The target was an ArsC/Spx/MgsR family protein from Streptomyces.

Target sequence: MEIWINPACSKCRSALTLLDAEGADYTVRRYLEDVPSEDEIREVLGRLGLEPWDITRTSDALAKETGVRDLPREETDGARARWIAHLAAHPKLIQRPIITAEDGTAVVARSEEAVRDALLRSGGAGRE

Starting nanobody, numbered sequentially along the chain: EVQLVESGGGLVQAGGSLRLSCVASGIDIERSRLAWYRQPPGNERDWVATIGPQTANYADSVKGRFTVSRDNAKNTLYLQMNSLEPEDTATYYCWDQDNKIWGQGTLVTVSS

The two are predicted to dock like this:
Amino acid sequence: MEIWINPACSKCRSALTLLDAEGADYTVRRYLEDVPSEDEIREVLGRLGLEPWDITRTSDALAKETGVRDLPREETDGARARWIAHLAAHPKLIQRPIITAEDGTAVVARSEEAVRDALLRSGGAGRE
Amino acid sequence: EVQLVESGGGLVQAGGSLRLSCVASGIDIERSRLAWYRQPPGNERDWVATIGPQTANYADSVKGRFTVSRDNAKNTLYLQMNSLEPEDTATYYCWDQDNKIWGQGTLVTVSS
């Protein structure tokens, strides 16, 4: 289980608190310090089953400043590539936390339900 | 009940091709977000490709060699694998994103 964390984010801290309480084993990626490549972003989007605009913090001031809101939202290779390149250049715009479970799937873990779903897909405590 | 059943795995030599099938029941694949994953022996399960209602998206390691498609009349998802390499050896799984259901997997072995 890997979790993409911004330590300043309350949703990230809540997710970690829940995982620790459940005795989960996980690794932390501080994605603002260890910035994901375009290939890593594309892969995590595939594991999420989402489009790049679904995980972009478009209400953030940086979104306006960098013009991400002006990018096309077409489900095409070209539009995806532009959004992914933008997220790689501006990782603060990536929604967090993101958990990749042991079964290889991922979730944007902004609720207790989402964190527990990722835990379930990682074998969960006491599951056979 | 949602069910996914993969088939088409087997032994193939490097440079060869295979087509995998994933037959779905209990869902309408035309409106579904489905994916292919693979698990190499002794390794973690890796994402291969996702197909949404309009287009597909691929992992870099398979782009240009693998193609995902669907046949809505047969409610079947396909993975066409070309230019196979020994590194493509894995159990291949179909995944339903919305219902969070795995298929049983089909083994692909690529020999050099």
């Amino acid at each position: 289980m890997e979790i993409w964390i911004n330590p300043a984010c309350s949703k990230c801290r809540s997710a970690l608190t829940l995982l620790d309480a459940e005795g989960a084993d996980y690794t932390v990626r501080r994605y603002l310090e260890d910035v994901p490549s375009e290939d890593e972003i594309r892969e995590v989007l595939g594991r999420l089953g989402l489009e790049p605009w679904d995980i972009t913090r478009t209400s953030d001031a940086l979104a306006k400043e960098t013009g991400v809101r002006d990018l096309p939202r077409e489900e095409t290779d070209g539009a995806r590539a532009r959004w992914i390149a933008h997220l790689a250049a501006h990782p603060k715009l990536i929604q967090r936390p993101i958990i990749t479970a042991e079964d290889g799937t991922a979730v944007v873990a902004r609720s207790e339900e989402a964190v527990r779903d990722a835990l379930l897909r990682s074998g969960g405590a006491g599951r056979e | 009940e949602v069910q996914l059943v993969e088939s088409g795995g087997g032994l193939v030599q490097a440079g060869g091709s295979l087509r995998l099938s994933c037959v779905a029941s209990g869902i309408d694949i035309e409106r579904s977000r489905l994916a292919w994953y693979r698990q190499p022996p002794g390794n973690e399960r890796d994402w291969v490709a996702t197909i949404g209602p309009q287009t597909a998206n691929y992992a870099d390691s398979v782009k240009g060699r693998f193609t995902v498609s669907r046949d809505n009349a047969k409610n079947t998802l396909y993975l066409q694998m070309n230019s196979l390499e020994p590194e493509d050896t894995a159990t291949y799984y179909c995944w339903d994103q919305d219902n969070k259901i795995w298929g049983q997997g089909t083994l692909v072995t690529v020999s050099s």

All structures and binding effects described here were computed, and none was measured.

R33L, in CDR1, left the binder's predicted hold on the target far looser than the starting design's. The arginine had rested against target G49 and hydrogen-bonded to its backbone. Leucine's side chain cannot make that bond, and the mutant had no reliable modelled placement.

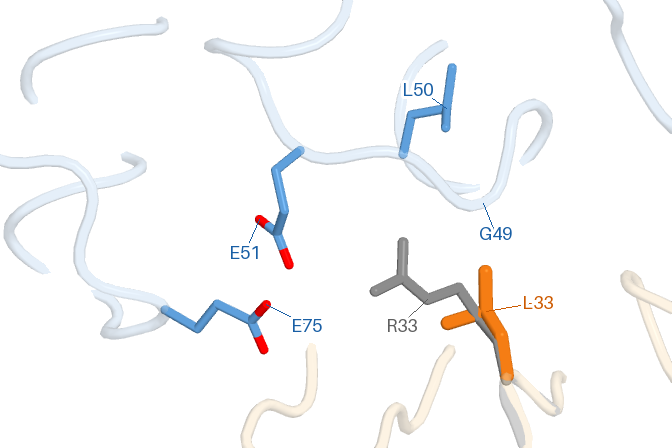
R33L overlaid on the earlier pose near target G49 and E51, with the old side chain gray, the new one orange and target residues blue. Here and below, any dashes link polar atoms that lie close in one sampled model; the text goes by what most predictions agree on, which may be fewer bonds.

R33F was a probable impairment, and a large one. The ring offered bulk but no hydrogen-bond donor for target G49, and the complex again could not be modelled with confidence.

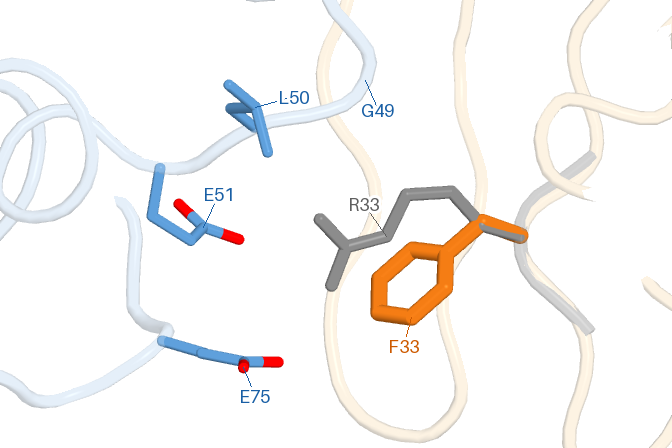
R33F overlaid on the earlier pose near target G49 and E51.

With R33G applied, binding was presumably much reduced, and the pose was uncertain. Since removing the side chain was no better than swapping it, crowding seemed a less likely cause than losing arginine's polar tip.

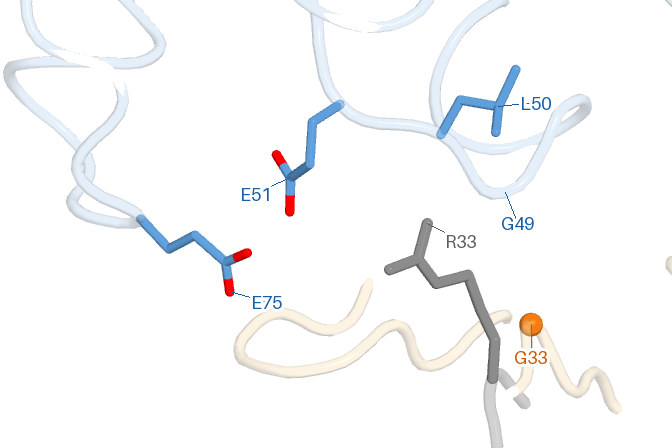
R33G near target G49, L50 and E51.

The interaction with the T55S mutant, edited in CDR2, was predicted to be essentially unaffected. Serine kept threonine's hydrogen bonds to target R80 and the E75 backbone, so the methyl group appeared dispensable. The starting sequence remained the working design.

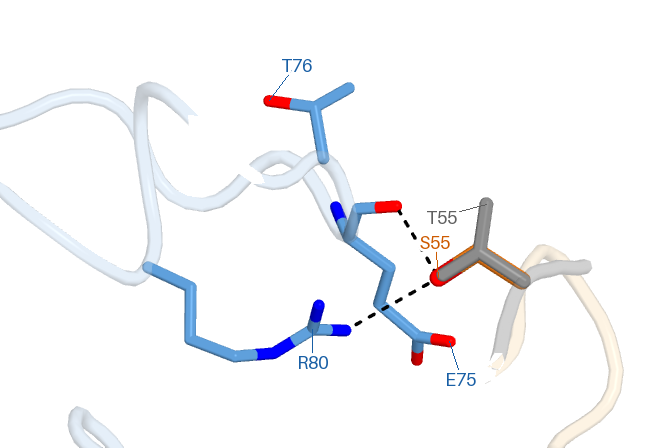
T55S beside target E75, T76 and R80.

R33I, T50I and Y58S together left the predicted hold far looser, with no trustworthy pose. Binder R33 and T50 had hydrogen-bonded to the target backbone at G49 and G46, while Y58 only grazed target R42. Losing the arginine may have been enough, but the edits were not separated.

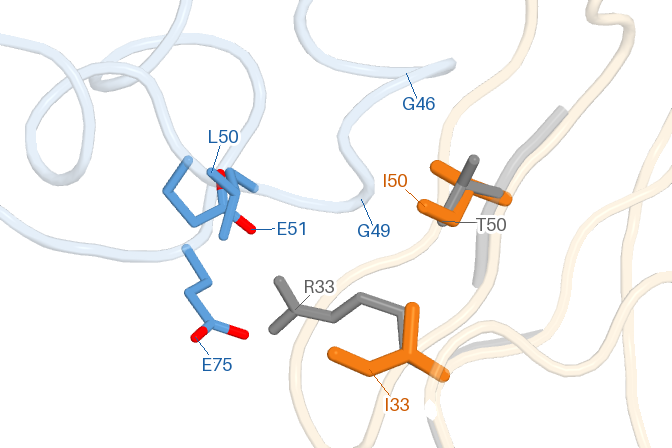
R33I and T50I overlaid on the earlier pose near target G46 and G49.

T55D was a probable severe impairment. Threonine had bonded to target R80 and the E75 backbone, whereas the mutant could not be placed reliably. Aspartate might suit R80, but it lacks a hydroxyl donor and may have been repelled by target E51 and E75.

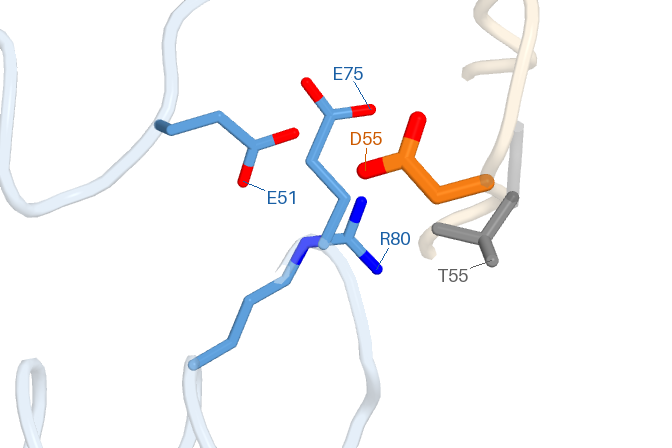
T55D overlaid on the earlier pose near target E51, E75 and R80.

With Y58H applied, in CDR2, binding was presumably reduced. Both rings only brushed target R42, so direct contacts did not explain the drop. Binder T55 did lose its bond to the target's E75 backbone, hinting at a loop shift.

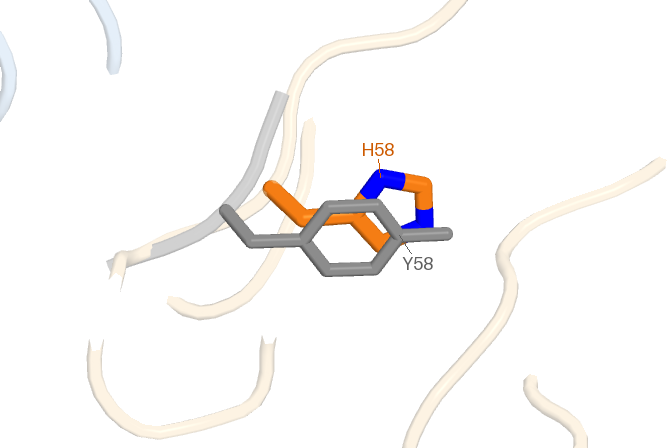
Y58H, with no target residue close enough to draw.

The interaction with the N57D, Y58S and Q97M mutant was predicted to suffer badly. Binder N57 and Y58 had been at the fringe of the contact, while Q97 in CDR3 had bonded to the target's L48 backbone and touched G49. With no dependable pose, no single edit could be blamed.

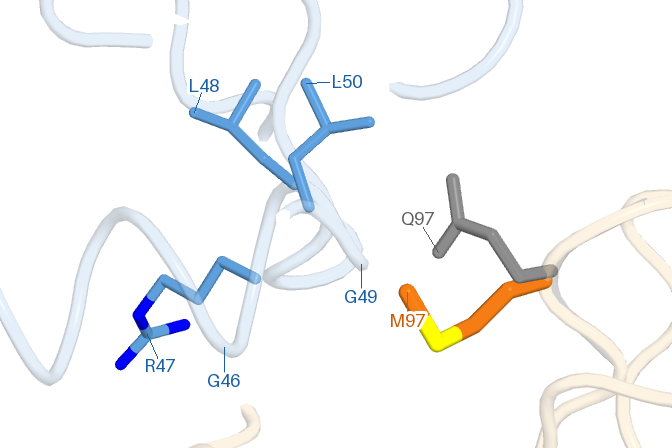
Q97M overlaid on the earlier pose near target R47, L48 and G49.

Q97F left the predicted hold tighter. Glutamine's bond to the target's L48 backbone gave way to a ring lying across R47, L48 and G49, and binder Y37 gained a bond to the target's G104 backbone. Broad nonpolar contact at this helix end was apparently worth more than the lost bond. This mutant became the working design.

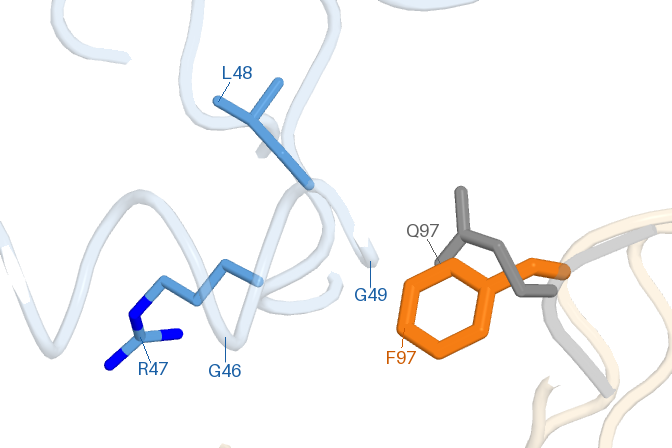
Q97F against target R47, L48 and G49.

G52N, in CDR2, was a probable wash. Glycine had made no steady contact, and asparagine reached target E51 with a hydrogen bond. However, binder T55 lost its bond to the target's E75 backbone, perhaps cancelling the gain. The edit was not kept.

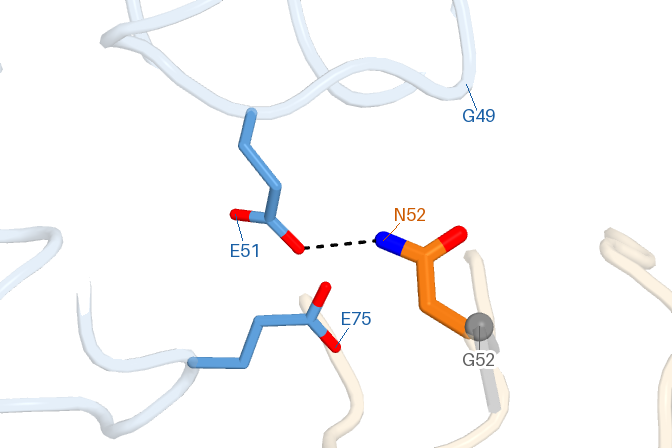
G52N near target G49, E51 and E75.

With G52N, T55S and N57Y applied together, binding was presumably enhanced. Binder N57 had contacted target R42, while tyrosine spread over R42, L45 and G46. All the new side chains hydrogen-bonded to target E51, with S55 giving up threonine's bonds to E75 and R80. Neutral donors around a carboxylate plausibly helped, though no edit could take sole credit. All three entered the working design.

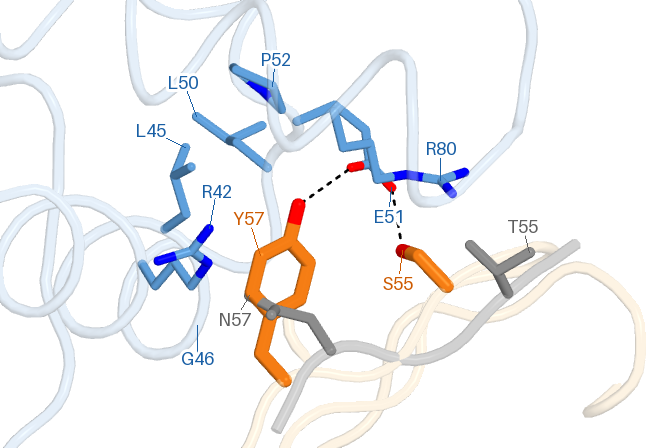
N57Y and T55S among target R42, L45, G46, E51 and R80.

The interaction with the N52S, S55G and F97Y mutant was predicted to suffer greatly. Binder positions 52 and 55 both lost their bonds to target E51. Y97 bonded to the target's G46 backbone but no longer covered R47, and binder T50 and Y37 lost their bonds to the target backbone. Any of these changes could have contributed.

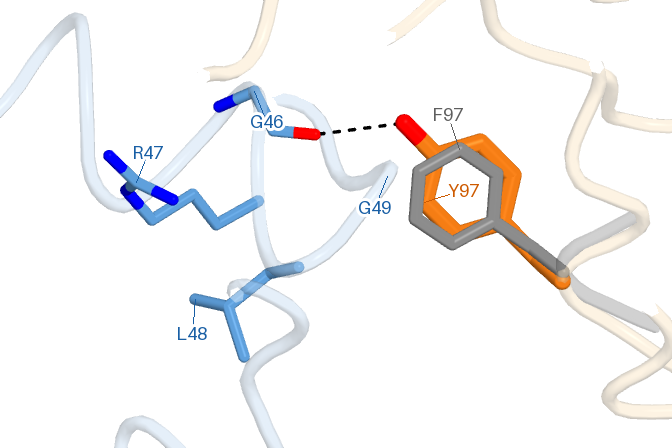
F97Y beside target G46, R47, L48 and G49.

Y57T left the predicted hold about as it was. Threonine gave up tyrosine's contacts with target R42, L45, G46 and E51 and leaned on R80 instead. Binder S55 gained bonds to target E75 and R80, which may have compensated. Tyrosine stayed in the working design but did not appear essential.

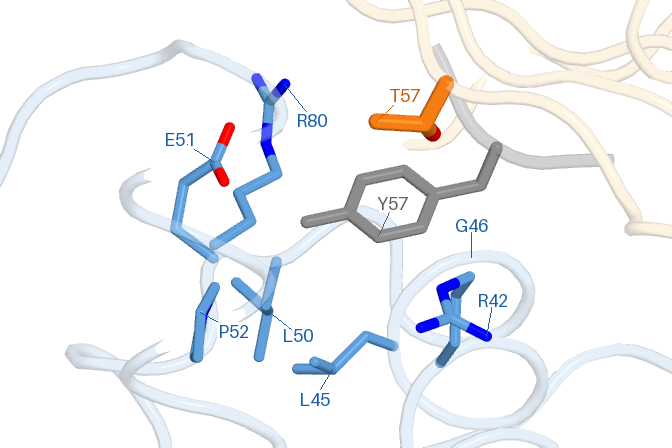
Y57T near target R42, G46, E51 and R80.

Q54Y, Y57E and K100Y together were a probable major impairment, with no credible pose. Binder Q54 had contacted target E75 and R80, Y57 had bonded to E51, and K100 had formed a salt bridge with D117. A glutamate near target E51 could have been repelled, but that was not tested alone.

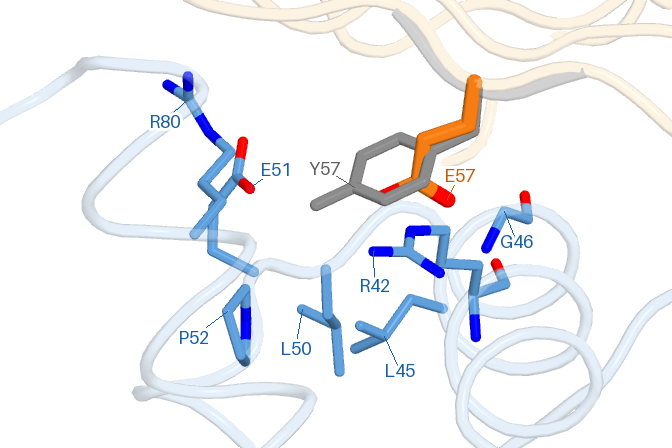
Y57E overlaid on the earlier pose near target R42, G46 and E51.

With K100Q applied, in CDR3, binding was presumably maintained. Lysine's salt bridge with target D117 was exchanged for a hydrogen bond to R121, suggesting that this spot accepted either polar partner. The working design kept lysine.

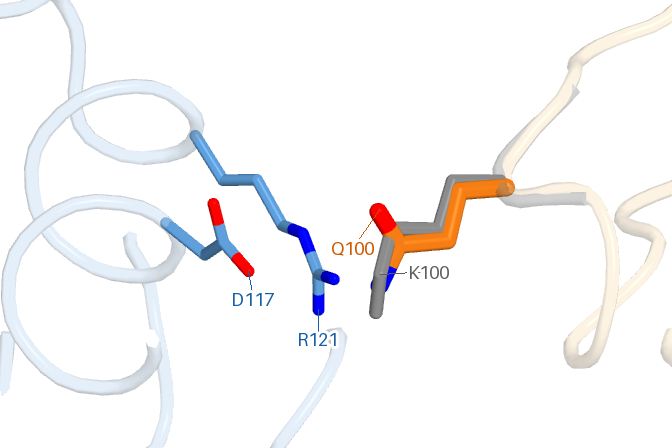
K100Q beside target D117 and R121.

The interaction with the P53T mutant, edited in CDR2, was predicted to benefit. Proline had made no lasting contact, whereas threonine bonded to target E75 through both backbone and side chain. Binder Q54 and S55 also gained bonds to E75, although D46 lost its salt bridge with target R47. Replacing proline supplies a backbone NH, which probably helped the loop engage E75. The edit joined the working design.

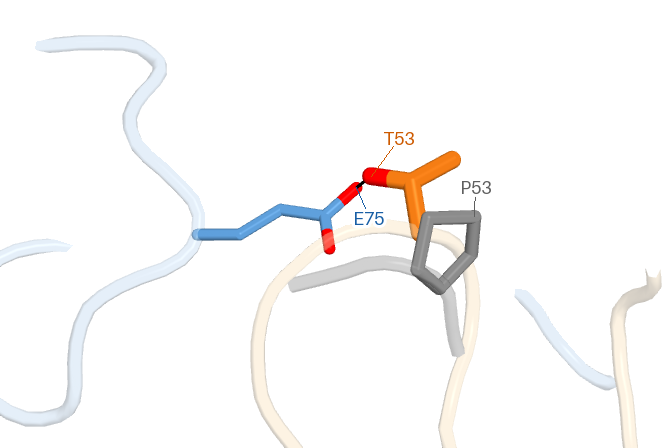
P53T beside target E75.

S55G left the predicted hold far looser. Serine had bonded to target R80 and the E75 backbone, but glycine only skimmed R80. Binder Q54 also lost its bond to target E75, and D60 its salt bridge with R42. Losing the hydroxyl and adding flexibility likely unsettled the loop, so serine stayed.

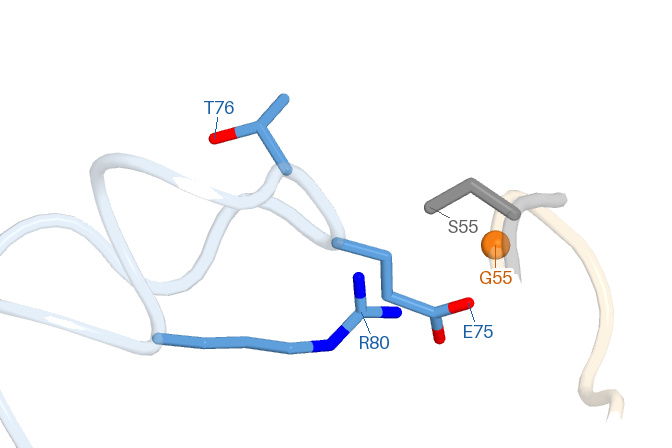
S55G near target E75, T76 and R80.

The best design overall carried G52N, P53T, T55S, N57Y and Q97F. It was predicted to bind far better than the start, with a confidently modelled interface.

Final sequence: EVQLVESGGGLVQAGGSLRLSCVASGIDIERSRLAWYRQPPGNERDWVATINTQSAYYADSVKGRFTVSRDNAKNTLYLQMNSLEPEDTATYYCWDFDNKIWGQGTLVTVSS

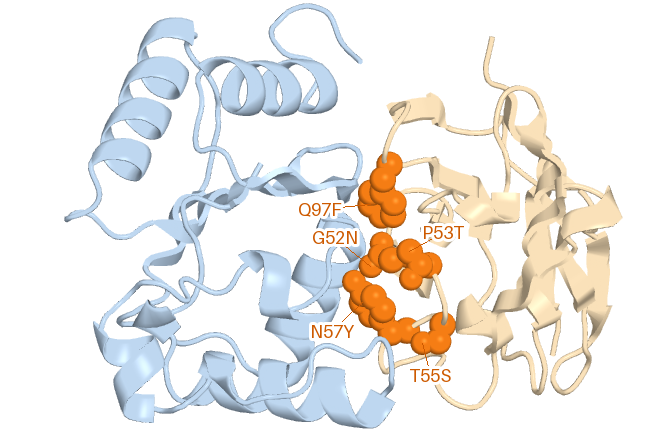
The final complex, with the target pale blue, the binder pale orange and the side chains that differ from the start as orange spheres.

For this target, the predictions favored arginine at binder position 33, bonding to the backbone of target G49, and phenylalanine at 97, covering target R47 to G49. In CDR2 they favored neutral hydrogen-bonding residues facing target E51, E75 and R80: threonine at 53 and a small hydroxyl side chain at 55, with N52 and Y57 helping as part of a combination. Position 57 also tolerated threonine, and 100 tolerated glutamine.

Binder Y37, W47, T50, W95 and W102 supplied much of the remaining modelled interface, along target R42 to R47, D103 to T105 and R121, though none was edited alone. The predictions argued against nonpolar residues or glycine at 33, aspartate or glycine at 55, and histidine at 58.